The target is a type II toxin-antitoxin system HicB family antitoxin from Alphaproteobacteria, or possibly one domain of it.

Target sequence: MKIEYAAKFAADEDGRIVVTFRDFPEAVTDGADMDEARKEAVDLLDSTLMFRMRYREDIPAPSKSHKGEELVVPDASVAVKIALYIAMRRGNITAAELSRRLGVDNREIQRILNPHHATKTERMDKAIKATGSRAIIELQPA

Starting design, a 66-residue minibinder: RRRRRRRRIREVYIAARIIAPKIKDGKVSEDDVGNMFKEAVEDDDDDDFDELLELFLSLIFYFLNR

Backbone model:
Amino acid sequence: MKIEYAAKFAADEDGRIVVTFRDFPEAVTDGADMDEARKEAVDLLDSTLMFRMRYREDIPAPSKSHKGEELVVPDASVAVKIALYIAMRRGNITAAELSRRLGVDNREIQRILNPHHATKTERMDKAIKATGSRAIIELQPA
Amino acid sequence: RRRRRRRRIREVYIAARIIAPKIKDGKVSEDDVGNMFKEAVEDDDDDDFDELLELFLSLIFYFLNR
């Protein structure tokens, strides 16, 4: 599964660019032009994913992009937290079970599971591996 | 200031759309809604706090009765 989602960009009557995600009905923003709208799309996707994780909502698999849509990738720090969250849900792994697998206490597991907390990459990689998953990093041109 | 306010309105909308179904399904009590709003709004000292709270509650009511 790749953590990337298709964004729709549509001009409104005022010439602003409205951004929506089909996979996240709650997600809407806009920008003054396409360059700003693309930046707003990343910020919107980051916020949407973090709120879904925070409120323990399901993260849908990315739908296929449609004509005229662009794929948006969240910031890497968000993507790593969401990857752990998805892996835990797929494996029905609780915070308590993950803390036992990692040998960490309740405070540390809560920091790891907090999308707003800056957790070191090595720690996040170990947490993802403890769920039985591996994160793959793919470089794509901007 | 205008850009920050627009971002906050967006965040309030996103939170309300996620939380309202949870209240309807019995997964979140109405008593907990205030705490969840505070989590969505980073700073209590925000000049727009009361307006954002009113917007949030109005959106919750709207989504619950939709």
């Amino acid at each position: 599964m790749k953590i990337e989602y298709a964004a729709k960009f549509a001009a409104d009557e005022d010439g602003r660019i409205v951004v929506t995600f089909r996979d996240f009905p709650e997600a809407v923003t806009d920008g003054a032009d396409m360059d700003e709208a693309r930046k707003e799309a990343v910020d919107l996707l980051d916020s949407t994913l973090m709120f879904r994780m925070r409120y323990r909502e399901d993260i849908p698999a990315p739908s296929k992009s449609h004509k005229g849509e662009e794929l948006v990738v969240p910031d890497a720090s968000v993507a790593v937290k969401i990857a752990l969250y998805i892996a835990m849900r797929r494996g029905n792994i609780t915070a308590a079970e993950l803390s036992r697998r990692l040998g960490v206490d309740n405070r540390e597991i809560q920091r790891i599971l907090n999308p707003h907390h800056a957790t070191k990459t090595e720690r996040m990689d170990k947490a993802i591996k403890a769920t039985g998953s591996r994160a793959i990093i793919e470089l794509q041109p901007a | 200031r205008r850009r920050r306010r627009r971002r906050r309105i967006r965040e309030v909308y996103i939170a309300a759309r996620i939380i309202a179904p949870k209240i309807k399904d019995g997964k979140v009590s109405e008593d907990d809604v205030g705490n969840m709003f505070k989590e969505a709004v980073e700073d209590d000292d925000d000049d727009d706090f009361d307006e954002l709270l009113e917007l949030f509650l109005s959106l919750i009511f709207y989504f619950l009765n939709r």

The site spans helical target residues, including acidic E40 and D43, aromatic F51 and Y55, and basic R52 and R54. Strands contribute R16, V28 and D30, and loops add P25, E26 and E57.

All structures and outcomes here are computed, and none comes from a binding experiment. Each mutant carries substitutions in the binder and is compared with the working design, the best one so far.

What does R10K do in helix 1, where the starting design has no reliable placement on the target and so no assignable contacts?

Result: It is predicted to be tolerated, with no real change. Trading one positive side chain for another leaves the placement unresolved, and R10 stays.

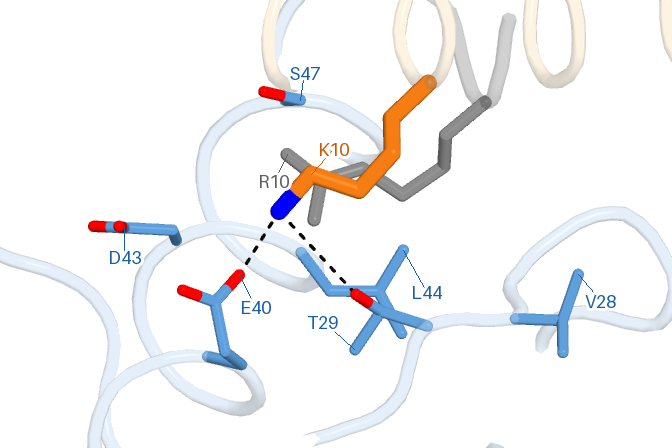
R10K is shown with the old side chain gray, the new one orange, and target residues including E40, D43 and L44 blue. Throughout, dashed lines are the polar contacts of just the one model drawn; the text counts only contacts that most of the models share.

How do R6N, E11W and Y13L in helix 1 fare with M36Y in helix 2, again with no known contacts to go on?

Result: The calculation disfavors them. The mutant finds no definite position, so contacts cannot explain the decline.

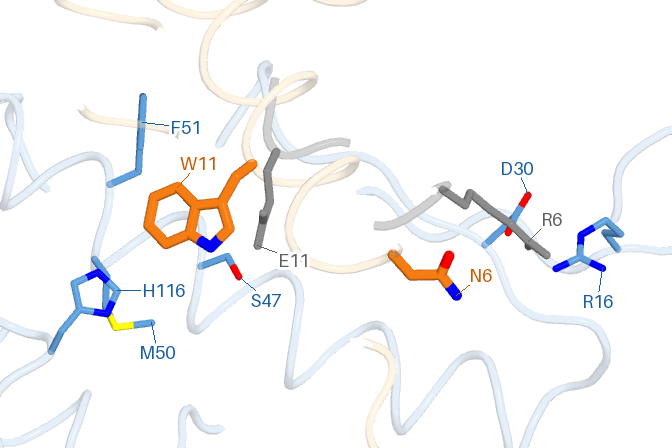
E11W and R6N appear with target R16, D30, S47 and F51.

What if the still unplaced binder gives up a charge in each of those helices, through R7Q and E39H?

Result: The predicted effect is negative. The arrangement remains uncertain, and neither substitution can be singled out.

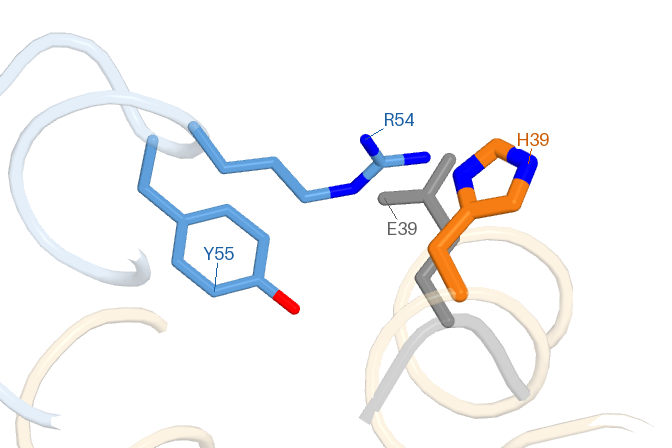
E39H is drawn with target R54 and Y55.

What comes of I18V and I19V, which shorten neighboring helix 1 isoleucines with no established partners?

Result: The pair is predicted to be damaging. Reduced hydrophobic surface may matter, but there is no dependable interface to confirm it.

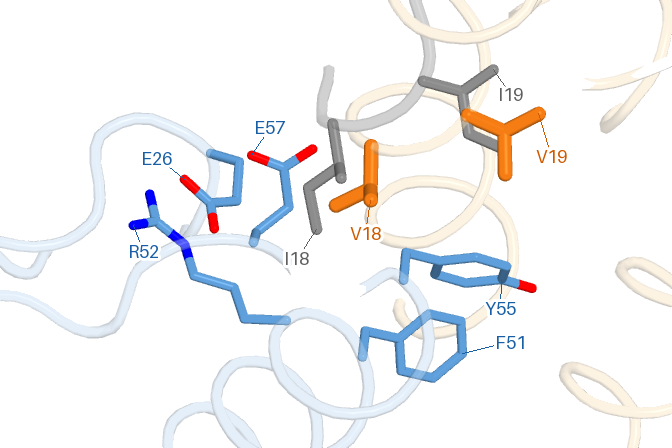
I18V and I19V are shown with target F51, R52, Y55 and E57.

And R6K alone, which keeps the charge of a helix 1 arginine whose contacts are undefined?

Result: It is predicted to be advantageous and enters the working design. The binder now has a defined position, with K6 forming a salt bridge to target D30 and a hydrogen bond to its backbone. Target R16 is close by, and lysine's compact charged group may fit beside that like charge more easily than arginine's broad one.

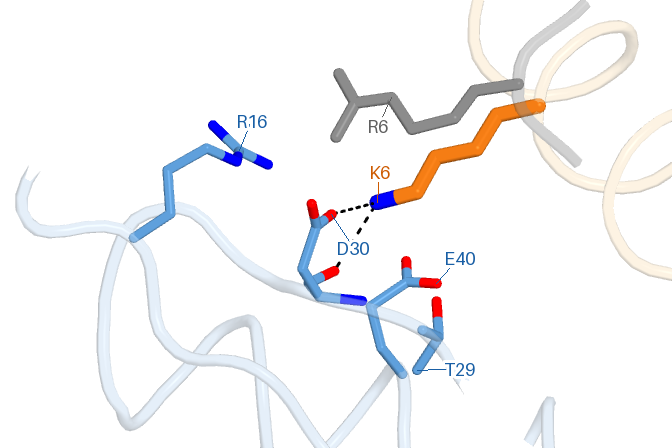
R6K appears with target R16, D30 and E40.

Further along helix 1, R17 lies against target P25 and E26 and hydrogen-bonds to the P25 backbone, while I18 touches target E26, F51, R52, Y55 and E57. What follows from R17Y with I18L?

Result: The calculation strongly favors the pair, and both are carried forward. Y17 keeps the packing without the hydrogen bond, and L18 keeps its neighbors except E26. Elsewhere, binder E11 gains a hydrogen bond to target S47, and binder Y13 leaves target V28. A ring against proline and a differently branched side chain may seat the helix better, though their shares cannot be separated.

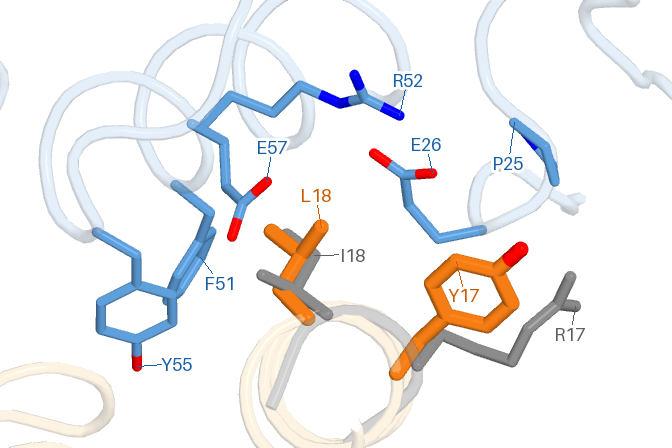
I18L and R17Y are drawn with target P25, E26, F51 and Y55.

In helix 1, K6 now pairs with target D30 and E40, R10 pairs with target E40, and I14 rests on target E26, S47 and F51. Binder K22 bonds to target E57 and the Y55 backbone. How do K6A, R10E, I14V and K22R fare?

Result: They are predicted to be severely damaging, and the binder loses its defined position. Removing one positive charge and reversing another beside target acids is a plausible cause.

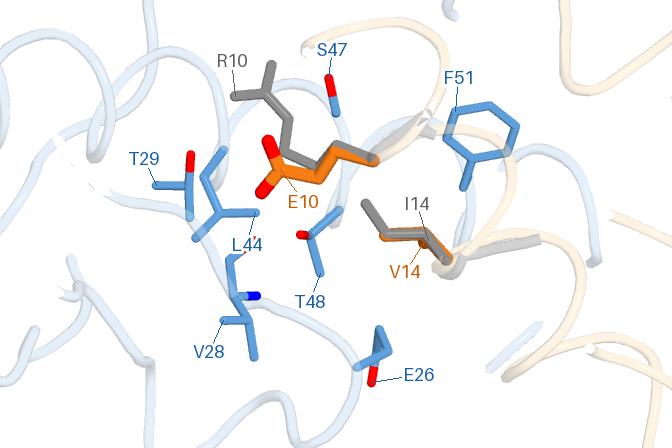
R10E and I14V, laid onto the earlier design's pose, appear with target E26, L44, S47 and F51.

What about K22A alone, at the lysine that salt-bridges target E57 and hydrogen-bonds to the Y55 backbone?

Result: It is predicted to diminish binding sharply. A22 makes no lasting contact, and binder L18 also loses touch with target E57. The lysine's reach and charge probably secure this end of the helix.

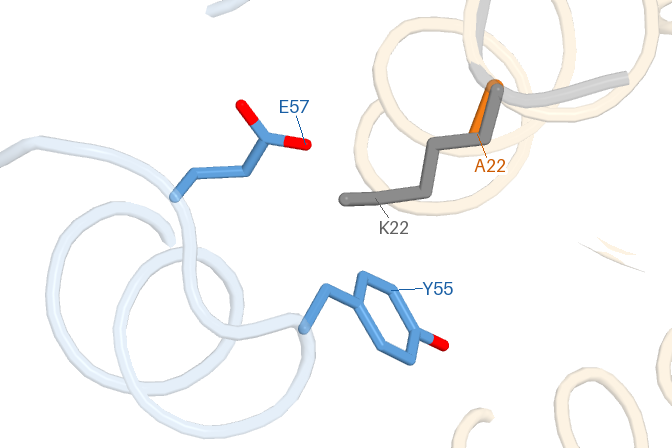
K22A is shown with target Y55 and E57.

Binder R3 and R10 both engage target E40 and D43, I19 leans on target Y55, and K22 reaches target E57. What happens with R3K, R10S, I19R and K22V?

Result: The predicted effect is strongly negative, and no reliable placement survives. Losing K22 could suffice, although serine also cannot replace the salt bridge of R10.

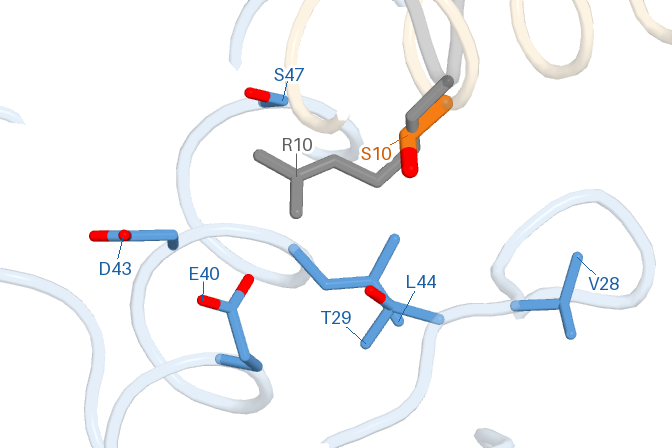
R10S appears with target E40, D43 and L44.

Binder R3 pairs with target E40 and D43, and K6 with target D30 and E40. In helix 2, E39 pairs with target R54 and A40 touches target F51. Where do R3Y, K6L, E39K and A40V lead?

Result: The calculation heavily disfavors them. Y3 and L6 have no stable partners, K39 puts a positive charge beside target R54, and V40 still meets F51. Binder R10 trades packing for a salt bridge at target D43, while binder E11 and I14 lose target S47. Poorer charge matching is the likely problem.

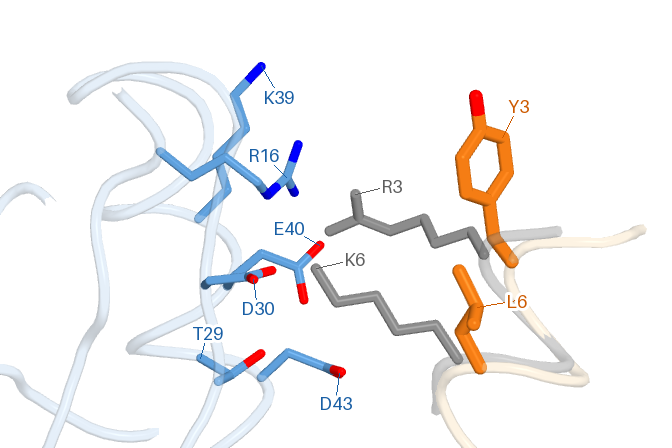
K6L and R3Y are drawn with target D30, E40 and D43.

Binder Y17 covers target P25 and E26, L18 and M36 both touch target Y55, and E39 pairs with target R54. What do Y17S, L18I, M36L and E39D bring?

Result: They are predicted to be very damaging, although most contacts persist. S17 touches E26 but not P25, I18 and L36 keep their partners, and D39 adds a hydrogen bond from its backbone to R54. Binder I14 gains target T48. Undoing the earlier tyrosine and leucine pair may account for the drop.

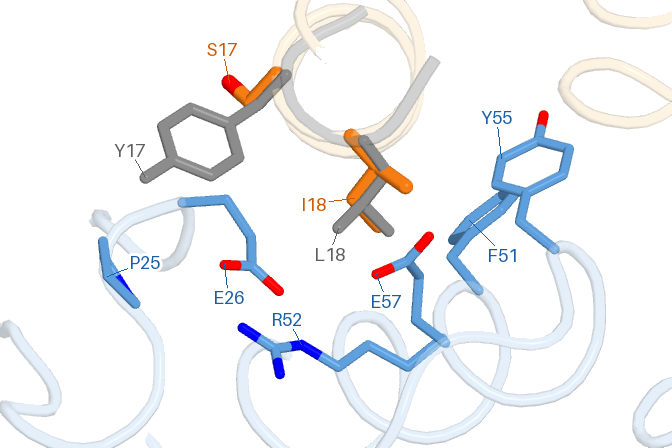
L18I and Y17S are shown with target P25, E26, F51 and Y55.

Binder E11 contacts target S47 and F51, Y13 touches target E26, and I14 meets all of these. What if E11I, Y13A and I14A accompany K22R, at the partner of target E57?

Result: Predicted binding falls steeply, and the binder's position becomes uncertain. The alanines may leave too little packing surface. Arginine keeps the charge at position 22, but its own effect is unknown.

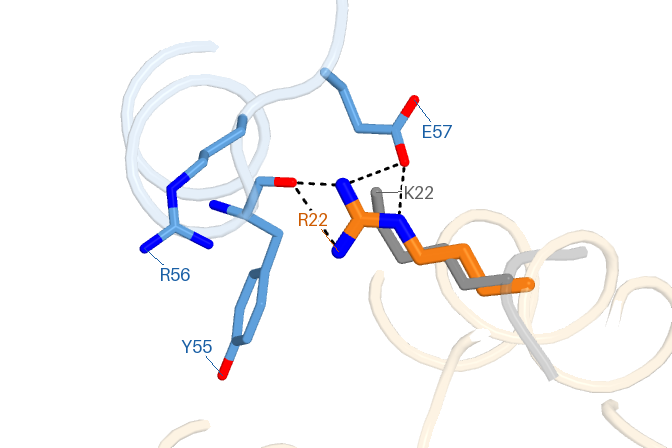
K22R appears with target Y55, R56 and E57.

What does I14V do by itself, trimming one carbon from the side chain against target E26, S47 and F51?

Result: The calculation disfavors it. V14 retains E26 and F51 but loses S47, suggesting that isoleucine's extra length helps fill this space.

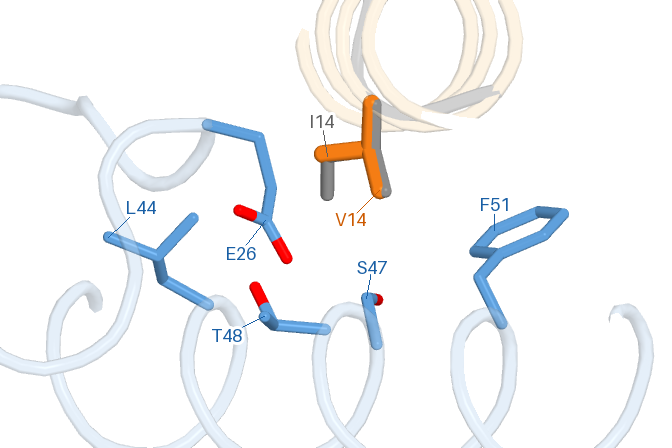
I14V is drawn with target E26, S47 and F51.

How about R3H, I14H, I19M and K22L, at residues whose target partners include D43, F51, Y55 and E57, respectively?

Result: The predicted effect is large and negative, with no settled placement. Leucine cannot make the K22 salt bridge, and polar histidine may fit poorly at position 14.

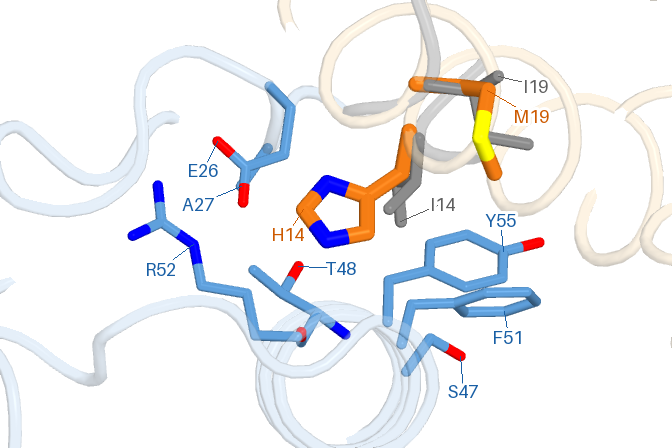
I14H and I19M, laid onto the earlier design's pose, appear with target E26, F51 and Y55.

In helix 2, A40 touches target F51. What does A40V do alone?

Result: It is predicted to be tolerated, with little change, and A40 stays. Valine meets the same ring, so there seems to be room for it but no reward.

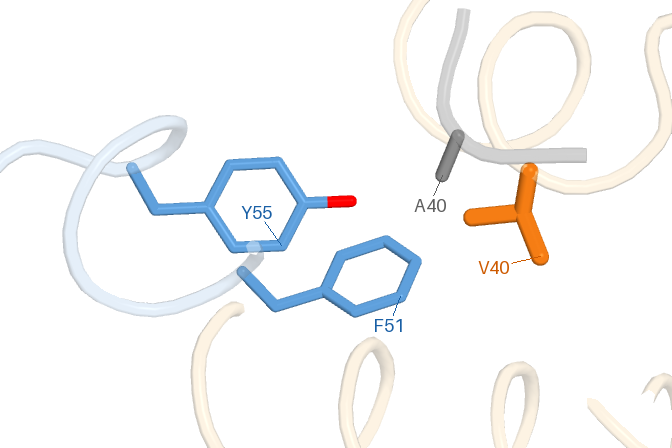
A40V is shown with target F51 and Y55.

Binder I14, Y17 and I19 lie against target F51, P25 and Y55, respectively, and binder E39 pairs with target R54. What follows from I14S, Y17H, I19W and E39Y?

Result: The mutant is strongly disfavored by the calculation and cannot be placed reliably. Lost packing at 14, crowding at 19 and lost charge at 39 are all possible causes.

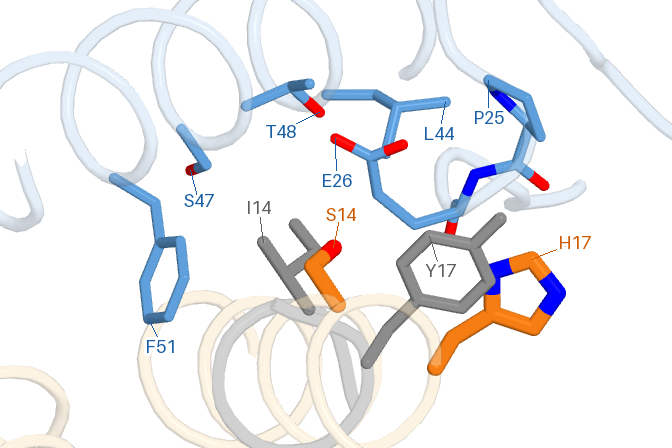
I14S and Y17H appear with target P25, E26, S47 and F51.

Binder E11 hydrogen-bonds to target S47 and touches F51, whereas binder R1 and S29 in loops and E30 in helix 2 have no regular target partners. What do R1N, E11Q, S29T and E30M do?

Result: They are predicted to boost binding, and all join the working design. Q11 keeps F51 without the hydrogen bond, and the others still make no lasting contact. A neutral amide may suit the aromatic neighbor, but the contacts do not explain the gain or identify its source.

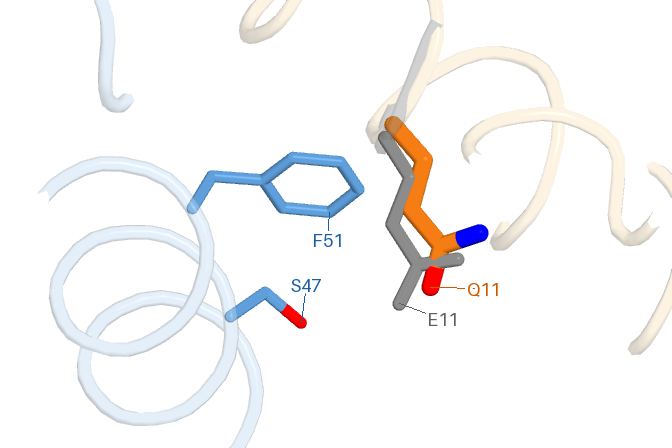
E11Q is drawn with target S47 and F51.

Binder K6 pairs with target D30 and E40, I14 touches target F51, A15 in helix 1 touches target Y55, and E39 pairs with target R54. How do K6L, I14L, A15P and E39I fare?

Result: They are predicted to be highly damaging, leaving no dependable interface. Proline probably distorts helix 1, and the hydrophobic replacements at 6 and 39 cannot form salt bridges.

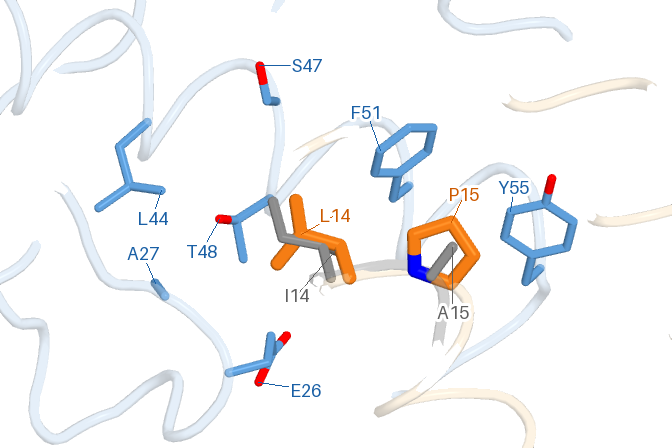
I14L and A15P are shown with target E26, S47, F51 and Y55.

The best design overall carries R1N, R6K, E11Q, R17Y, I18L, S29T and E30M. The calculation greatly favors it over the start and places it with confidence.

Final sequence: NRRRRKRRIRQVYIAAYLIAPKIKDGKVTMDDVGNMFKEAVEDDDDDDFDELLELFLSLIFYFLNR

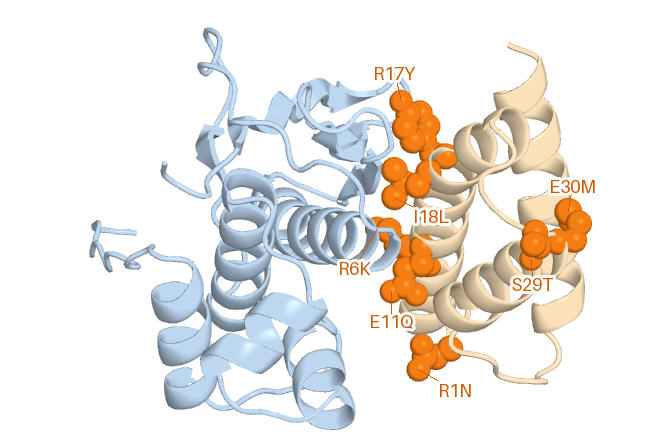
The whole final complex shows the target in pale blue and the binder in pale orange, with side chains that differ from the start as orange spheres.

For this target, the predictions favor a helix with a hydrophobic middle and positive charges on either side. On one side, binder K6 pairs with target D30 and E40, and binder R10 also reaches E40. On the other, binder K22 holds target E57 and the Y55 backbone. Single substitutions support lysine over arginine at 6 and over alanine at 22.

Between them, the predictions prefer isoleucine to valine at 14, against target S47 and F51. They favor Y17 and L18 as a pair, with the ring on target P25 and E26 and the leucine against target F51 and Y55. Binder A15, I19 and M36 also surround Y55, while binder Q11 and a small residue at 40 meet F51. Binder Y13 covers target E26 and V28, and an acid at 39 complements target R54.

The clearest things to avoid are removing the lysine at 22 and shortening the side chain at 14. With less certainty, since these substitutions come in groups, the predictions also argue against losing the ring at 17, putting proline in helix 1, and removing or reversing the charges at 6, 10 and 39.